Mutating a nanobody against an Escherichia coli metal-binding protein

The target is a metal-binding protein from Escherichia coli: MKTGPLNESELEWLDDILTKYNTDHAILDVAELDGLLTAVLSSPQEIEPAQWLVAVWGGADYVPRWASEKEMTRFMNLAFQHMADTAERLNEFPEQFEQLFGLREVDGSELTIVEEWCFGYMRGVALSD

The starting nanobody, numbered sequentially along its chain, is: QVQLQESGGGLVQAGGSLRLSCAASGNIDNILATGWYRQAPGKERELVAGITSGGSTRYADSVKGRFTISRDNAKNTVYLQMNSLKPEDTAVYYCAVLRLDTSGDYTVEPYWGQGTQVTVSS

In silico complex, binder last:
Amino acid sequence: MKTGPLNESELEWLDDILTKYNTDHAILDVAELDGLLTAVLSSPQEIEPAQWLVAVWGGADYVPRWASEKEMTRFMNLAFQHMADTAERLNEFPEQFEQLFGLREVDGSELTIVEEWCFGYMRGVALSD
Amino acid sequence: QVQLQESGGGLVQAGGSLRLSCAASGNIDNILATGWYRQAPGKERELVAGITSGGSTRYADSVKGRFTISRDNAKNTVYLQMNSLKPEDTAVYYCAVLRLDTSGDYTVEPYWGQGTQVTVSS
């Protein structure tokens, strides 16, 4: 697993895979994935990868029948890489949270957050007690 | 700190309706979204419906077409209109708001209501 932020091509690939296997139960895009993973990382309880990976798809019944093992493995590797990068940024560079989603400084300024991110976060909150 | 006051739960016959309310007070700046969750005994907590500050809504598949989430900004209140209720809808319903805290690190924090019981009899 490589480290650091996903590049634009990797983010596009994740969006494409989420679209390819989209259902009414699954998250829509990378912004929603980011919101989900941020909620998992912020949880006071440890959330196991099996739990949040299933939550991406909306339940065990909706996990994709992957076209190949390589496709599944790449999805998991990129999701874990993004999670690790998000954890690092939340600890060391909290202002970079704003850069990913166009947030502005809050004191006296407008705040903009991608609505998909919020739905991802709300999904992740359900995983903790 | 955000305080949430839930109301509207109760006992209703199958096919009936209830309207849940979640009134927010306190430090309500930077509320990003509000969600209604439910938990039945022995089951995992489920996000039922959510509404963002921009007004976008989403619903669990099991409630689509029957439940409607809405917001009254003047009252700082989010509603869940529950129609065509089924015994499977029986649960404790919780509202939660997501608030962005920017006073130090930028964090998102959920604040929960205490829950309201909905019981749907056959």
């Amino acid at each position: 697993m490589k480290t650091g932020p996903l590049n634009e091509s990797e983010l596009e690939w994740l969006d494409d895979i989420l679209t390819k296997y989209n259902t009414d139960h699954a998250i829509l895009d990378v912004a929603e994935l980011d919101g989900l993973l941020t909620a998992v990382l912020s949880s006071p309880q440890e959330i196991e990868p099996a739990q949040w990976l299933v939550a991406v798809w909306g339940g065990a019944d909706y996990v994709p029948r992957w076209a190949s093992e390589k496709e599944m493995t790449r999805f998991m590797n990129l999701a874990f890489q993004h999670m690790a990068d998000t954890a690092e940024r939340l600890n060391e560079f909290p202002e970079q949270f704003e850069q990913l989603f166009g947030l502005r400084e809050v004191d006296g300024s407008e705040l903009t957050i991608v609505e998909e991110w919020c739905f991802g976060y709300m999904r992740g909150v359900a995983l903790s007690d | 700190q955000v305080q949430l006051q839930e109301s509207g739960g109760g006992l209703v016959q199958a096919g009936g309706s209830l309207r849940l309310s979640c009134a927010a007070s306190g430090n309500i700046d930077n509320i990003l979204a509000t969600g209604w969750y439910r938990q039945a005994p022995g089951k995992e907590r489920e996000l039922v419906a959510g509404i963002t500050s921009g007004g976008s809504t989403r619903y669990a598949d099991s409630v689509k077409g029957r439940f409607t989430i809405s917001r009254d900004n003047a009252k700082n209140t989010v509603y869940l209109q529950m129609n065509s209720l089924k015994p499977e809808d029986t649960a404790v319903y919780y509202c939660a708001v997501l608030r962005l805290d920017t006073s130090g690190d930028y964090t998102v924090e959920p604040y929960w209501g205490q829950g309201t019981q909905v019981t749907v009899s056959s």

Every structure and outcome here is a computed prediction, with nothing measured at the bench.

Round 1 takes the starting nanobody as its template and mutates G to R at position 35, L to I at position 98 and L to M at position 100. Predicted binding is much weaker. In the template, G35 in CDR1 only grazes target M122, while in CDR3 L98 rests against target Y121 and M122 and L100 has no lasting contact. The variant cannot be placed reliably on the target, so there are no new contacts to compare. Arginine may not fit where glycine was, but no single mutation can be blamed.

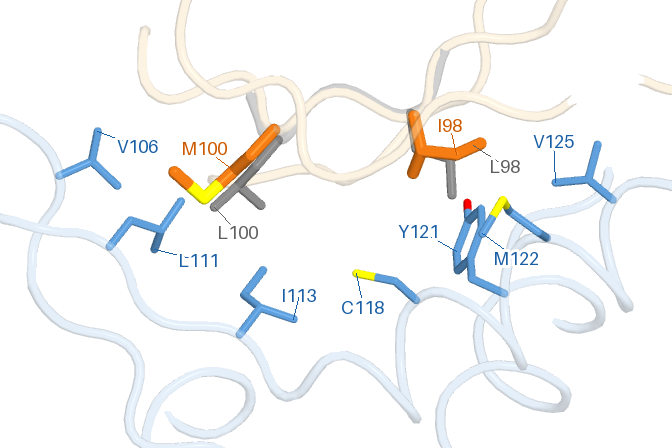
L to M at position 100 and L to I at position 98 are overlaid on the template's pose near target Y121 and M122, with old side chains gray, new ones orange and target residues blue. The close-ups each come from a single predicted structure, whose polar contacts are dashed; the text counts only contacts that most of the models share.

Round 2 mutates T to E at position 52, in CDR2, and the variant is predicted to bind worse. T52 lies against target E115 and F119 and hydrogen bonds to E115. Glutamate keeps both neighbors but trades that bond for a probable repulsion between two negative charges. The bond from the binder's G54 backbone to E115 also disappears, and the template keeps its threonine.

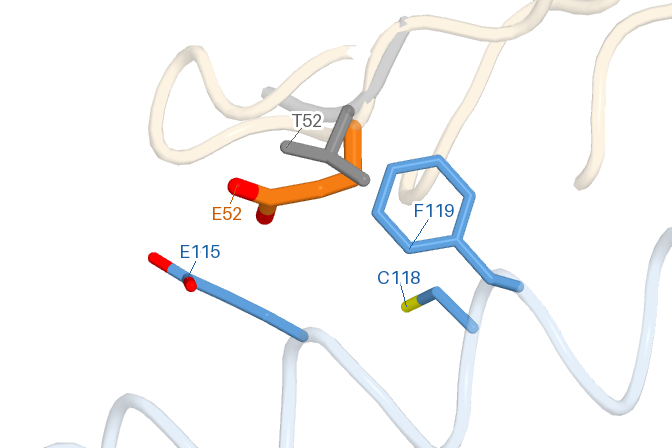
T to E at position 52 is shown with target E115, C118 and F119.

Round 3 pairs G to E at position 35 with V to R at position 108, a combination predicted to be very harmful. Binder V108 normally sits against target W117 and Y121, with its backbone hydrogen bonded to Y121. No reliable complex emerges for the variant. Both rounds that put a large, charged residue at position 35 end this way, which suggests limited room there, although neither tests it alone.

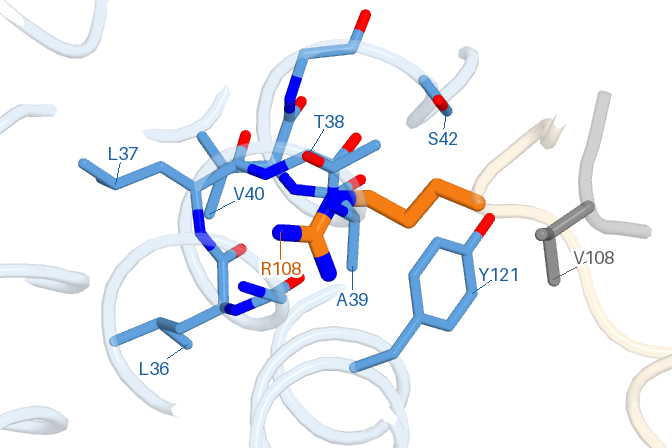
V to R at position 108 is overlaid on the template's pose, with target Y121 and G35 through S42.

In round 4, L to F at position 100 is predicted to be neutral. The ring reaches target F97, E98 and F101, where leucine held no steady contact. Elsewhere, binder L32 gains target F101 and the binder's G54 backbone loses its bond to target E115. Added contacts need not bring a net gain, and the mutation is not kept.

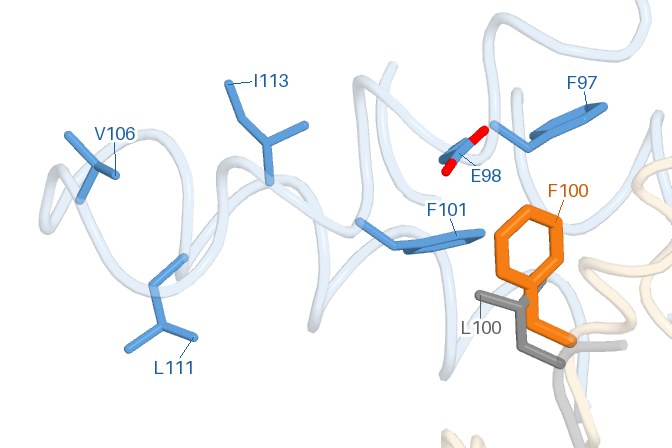
L to F at position 100 is shown with target F97, E98 and F101.

Round 5 combines T to D at position 34, T to N at position 52 and T to W at position 102. The variant is predicted to bind much worse. N52 still touches target E115 and F119, but neither it nor binder S56 now hydrogen bonds to E115. Position 34 only skims target M122 with either residue, though its neighbor A33 loses contact with M122, and position 102 stays free. The missing bonds are a plausible cause, as is a new charge unsettling CDR1.

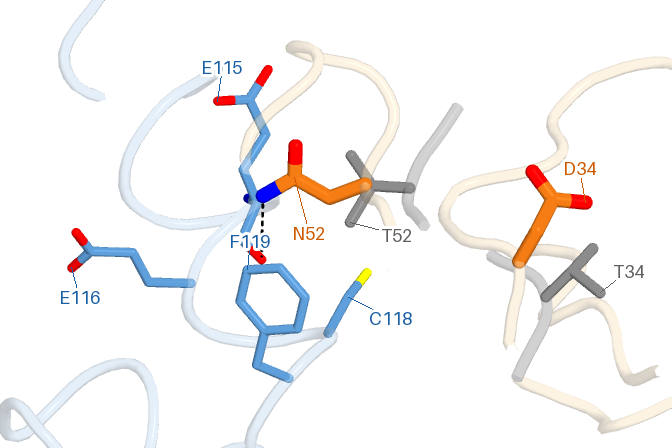
T to N at position 52 and T to D at position 34 are shown with target E115, C118 and F119.

Round 6 brings I to A at position 51, L to Y at position 98 and Y to R at position 106, and predicted binding is weaker. Y98 keeps target Y121 and M122 and adds V125, but binder V108 loses its backbone bond to Y121. R106 gives up the tyrosine's contact with target E98, while position 51 remains marginal. The larger ring at position 98 may nudge CDR3 out of place.

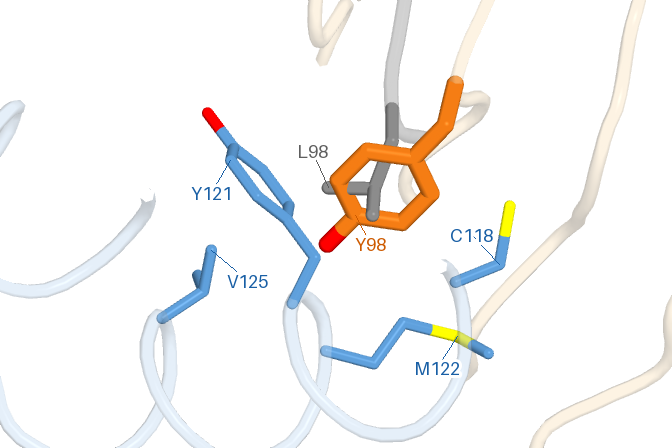
L to Y at position 98 is shown with target Y121, M122 and V125.

In round 7, L to G at position 98 and V to M at position 108 are together predicted to be deleterious. M108 reproduces the valine's contacts with target W117 and Y121, whereas G98 has no side chain to cover target Y121 and M122. That lost hydrophobic contact is the likelier cause, though the bond from binder G54 to target E115 also goes.

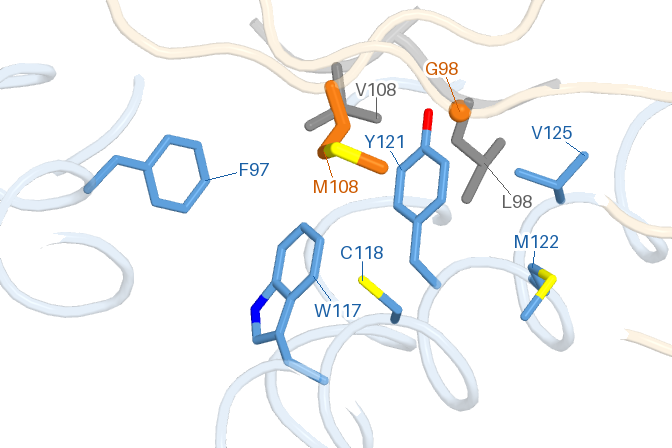
V to M at position 108 and L to G at position 98 are shown with target W117, Y121 and M122.

Round 8 mutates T to R at position 34 and R to L at position 58. Predicted binding is far weaker. Binder R58 forms a salt bridge with target E32 and leans on target L28 and F119, and leucine retains only F119. R34 hardly reaches the target, and binder A33 again loses target M122. Both the missing charge pair and a disturbed CDR1 could contribute. The starting nanobody remains the template.

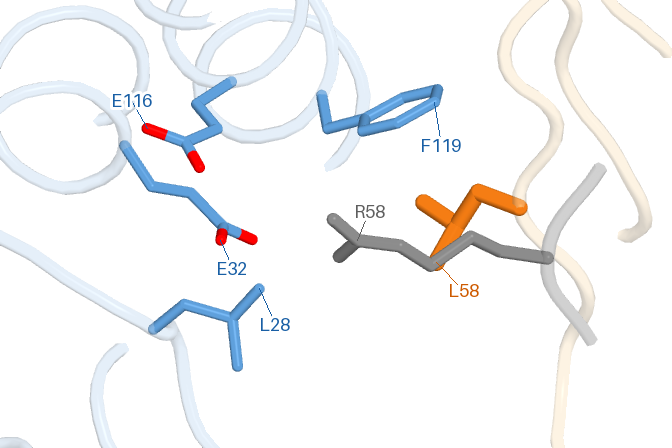
R to L at position 58 is shown with target L28, E32 and F119.

Round 9 combines I to T at position 28, G to E at position 54 and T to M at position 107. The variant is predicted to bind better and becomes the template. E54 lies against target E115, replacing the glycine's backbone hydrogen bond and bringing like charges close. Positions 28 and 107 have no stable target contact before or after. These contacts do not explain the gain.

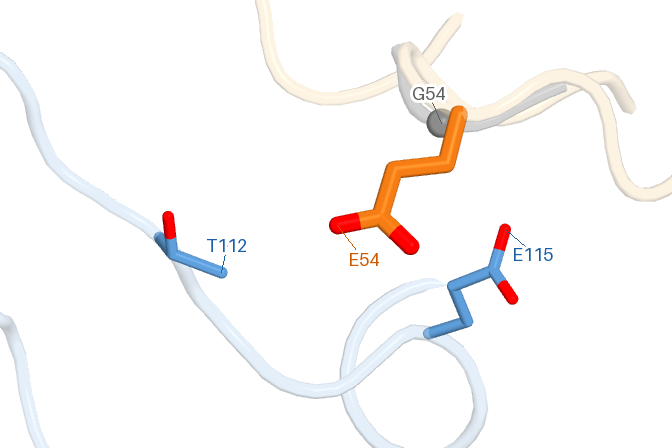
G to E at position 54 is shown with target T112 and E115.

In round 10, S to R at position 53 is predicted to be beneficial. Serine had no steady partner, whereas the long arginine side chain reaches target V114. Binder L32 shifts from target I113 to V114, and binder E54 and R45 gain hydrogen bonds to the backbones of target V114 and V125, respectively. Binder T52 loses its bond to target E115, and binder R58 leaves target L28. The interface seems to resettle favorably around V114, and R53 joins the template.

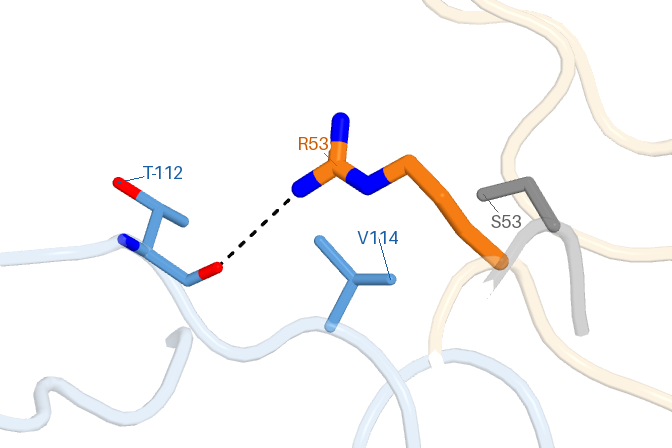
S to R at position 53 is shown with target T112 and V114.

Round 11 mutates P to E at position 110, leaving predicted binding about the same. Glutamate preserves this CDR3 position's contact with target Y121 and adds a hydrogen bond to it. However, binder R45 loses target D129 and binder L98 loses target M122, which may cancel the benefit. The template keeps proline.

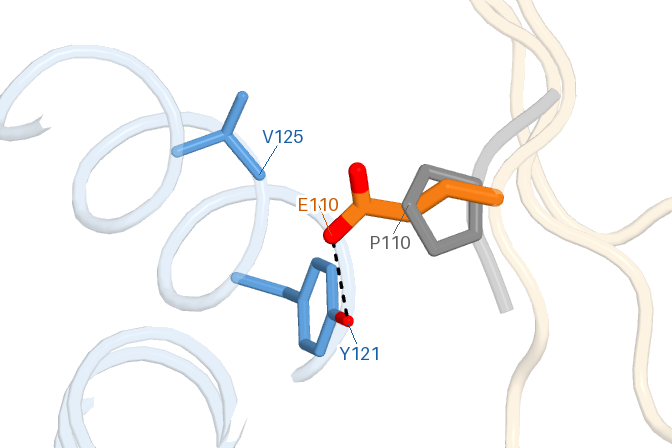
P to E at position 110 is shown with target Y121 and V125.

Round 12 pairs T to V at position 57 with Y to S at position 106, and the pair is predicted to be harmless but no help. Position 57 only brushes target F119 either way. Position 106 now bonds to target Q99 through its backbone, which serine does too, so the ring appears dispensable. Neither mutation is carried forward.

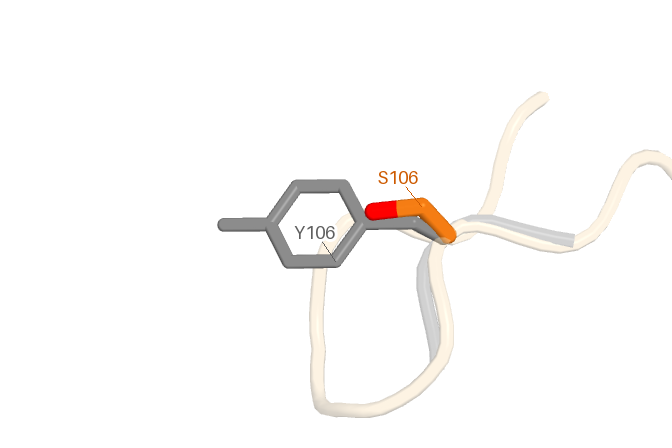
Y to S at position 106 is shown with no target residue near enough to draw.

Round 13 introduces S to N at position 56, R to N at position 58 and L to Y at position 98. The variant is predicted to bind far worse. N56 keeps its bond to target E115 but leaves target F119, N58 loses the salt bridge to target E32, and Y98 lacks the contact that leucine now makes with target C118. Binder R53 and E54 also lose interactions with target V114. As in round 8, removing R58 accompanies a large loss, though the blame may be shared.

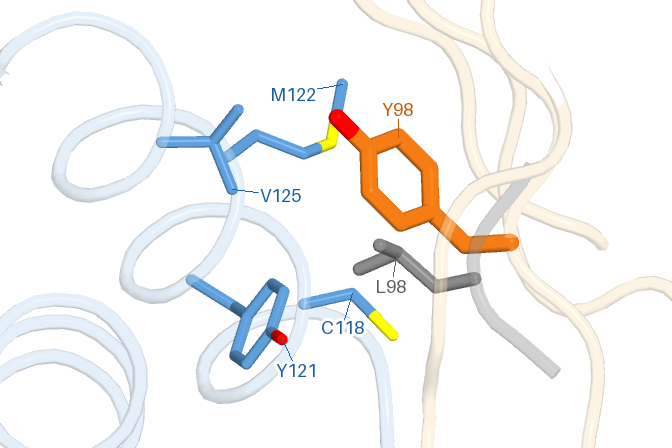
L to Y at position 98 is shown with target C118, Y121 and M122.

In round 14, E to M at position 54 is predicted to be strongly deleterious. In the current template, E54 nestles against target I113, V114 and E115 and hydrogen bonds to the backbones of the last two. Methionine keeps only a contact with E115, and binder L32 and R53 both let go of V114. A carboxylate is a good acceptor for backbone NH groups, and that anchoring probably outweighs the nearby like charge. E54 stays.

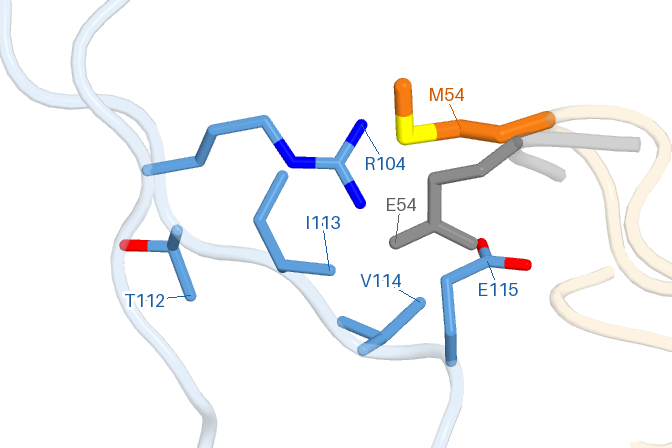
E to M at position 54 is shown with target I113, V114 and E115.

Round 15 mutates R to S at position 53, E to G at position 54 and M to T at position 107, restoring three starting residues. Predicted binding is much weaker. CDR2 loses its hold on target V114, and the return of the bonds from binder T52 and G54 to target E115 does not compensate. M107, which in this template rests on target L90 and F97, gives way to a threonine that scarcely reaches F97. The result agrees with rounds 10 and 14 but leaves the share of M107 uncertain. The template is unchanged.

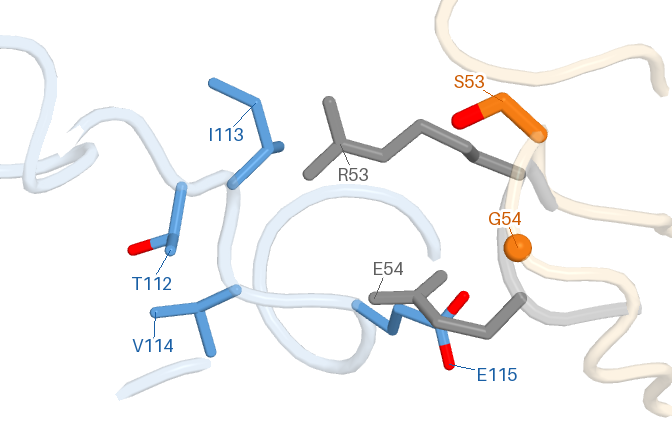
E to G at position 54 and R to S at position 53 are shown with target I113, V114 and E115.

Round 16 pairs T to M at position 34 with Y to N at position 106. Together they are predicted to be helpful, and both enter the template. N106 keeps the backbone bond to target Q99, and its side-chain amide adds a hydrogen bond to the backbone of target F97. M34, like threonine, only grazes target M122. The new bond is the visible explanation, but methionine could also help by supporting CDR1 from within.

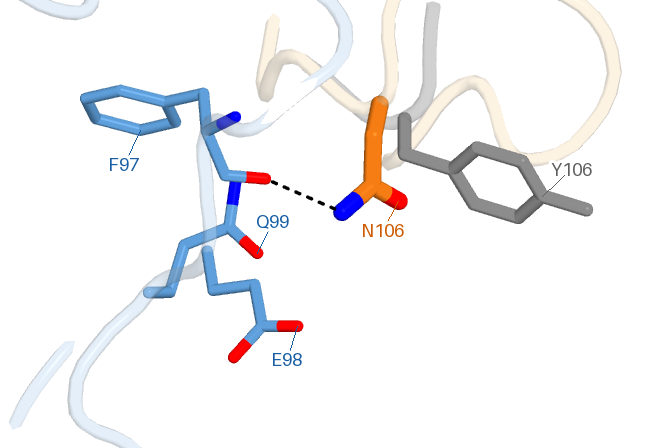
Y to N at position 106 is shown with target F97, E98 and Q99.

Round 17 mutates L to K at position 98 and L to I at position 100, and the variant is predicted to bind much worse. Binder L98 covers target C118, Y121 and M122, while binder L100 only skims target Q99 and F101. The variant has no dependable placement to inspect, but a charge in that hydrophobic patch is the more likely problem. Both mutations are dropped.

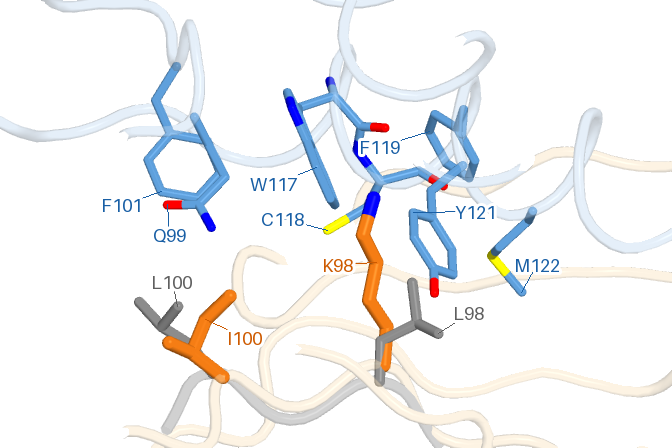
L to K at position 98 and L to I at position 100 are overlaid on the template's pose near target F101, C118, Y121 and M122.

The best design overall is the template from round 16: QVQLQESGGGLVQAGGSLRLSCAASGNTDNILAMGWYRQAPGKERELVAGITREGSTRYADSVKGRFTISRDNAKNTVYLQMNSLKPEDTAVYYCAVLRLDTSGDNMVEPYWGQGTQVTVSS

It carries T28, M34, R53, E54, N106 and M107 as its new residues. Its interface is modelled with confidence, and it is predicted to bind far better than the starting nanobody.

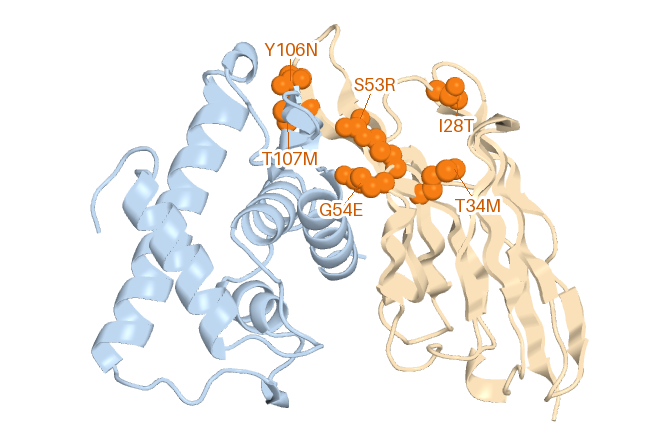
The final complex shows the target in pale blue and the binder in pale orange, with side chains that differ from the start as orange spheres.

For this target, the predictions favor a binder that covers the helical patch of C118, Y121, M122 and V125 with hydrophobic side chains, here L98 along with framework Y37, L47 and W112. Every variant replacing L98 is predicted to bind worse, although none changes it alone. In CDR2, single mutations give the clearest support to arginine at position 53 against target V114 and glutamate at position 54 bonding to the target backbone. Small hydroxyl residues at positions 52 and 56 appear to suit target E115 and F119, and arginine at position 58 supplies the partner for target E32. With less certainty, the predictions favor asparagine at position 106 to bond with the backbone of target F97, and methionine at position 107 to cover target L90 and F97.

The predictions argue against glutamate at binder position 52 and against trading the carboxylate at position 54 for a nonpolar side chain. Combined mutations also suggest avoiding charged residues at positions 34, 35 and 98, and preserving the salt bridge at position 58. Extra contacts from phenylalanine at position 100 or glutamate at position 110 bring no predicted gain.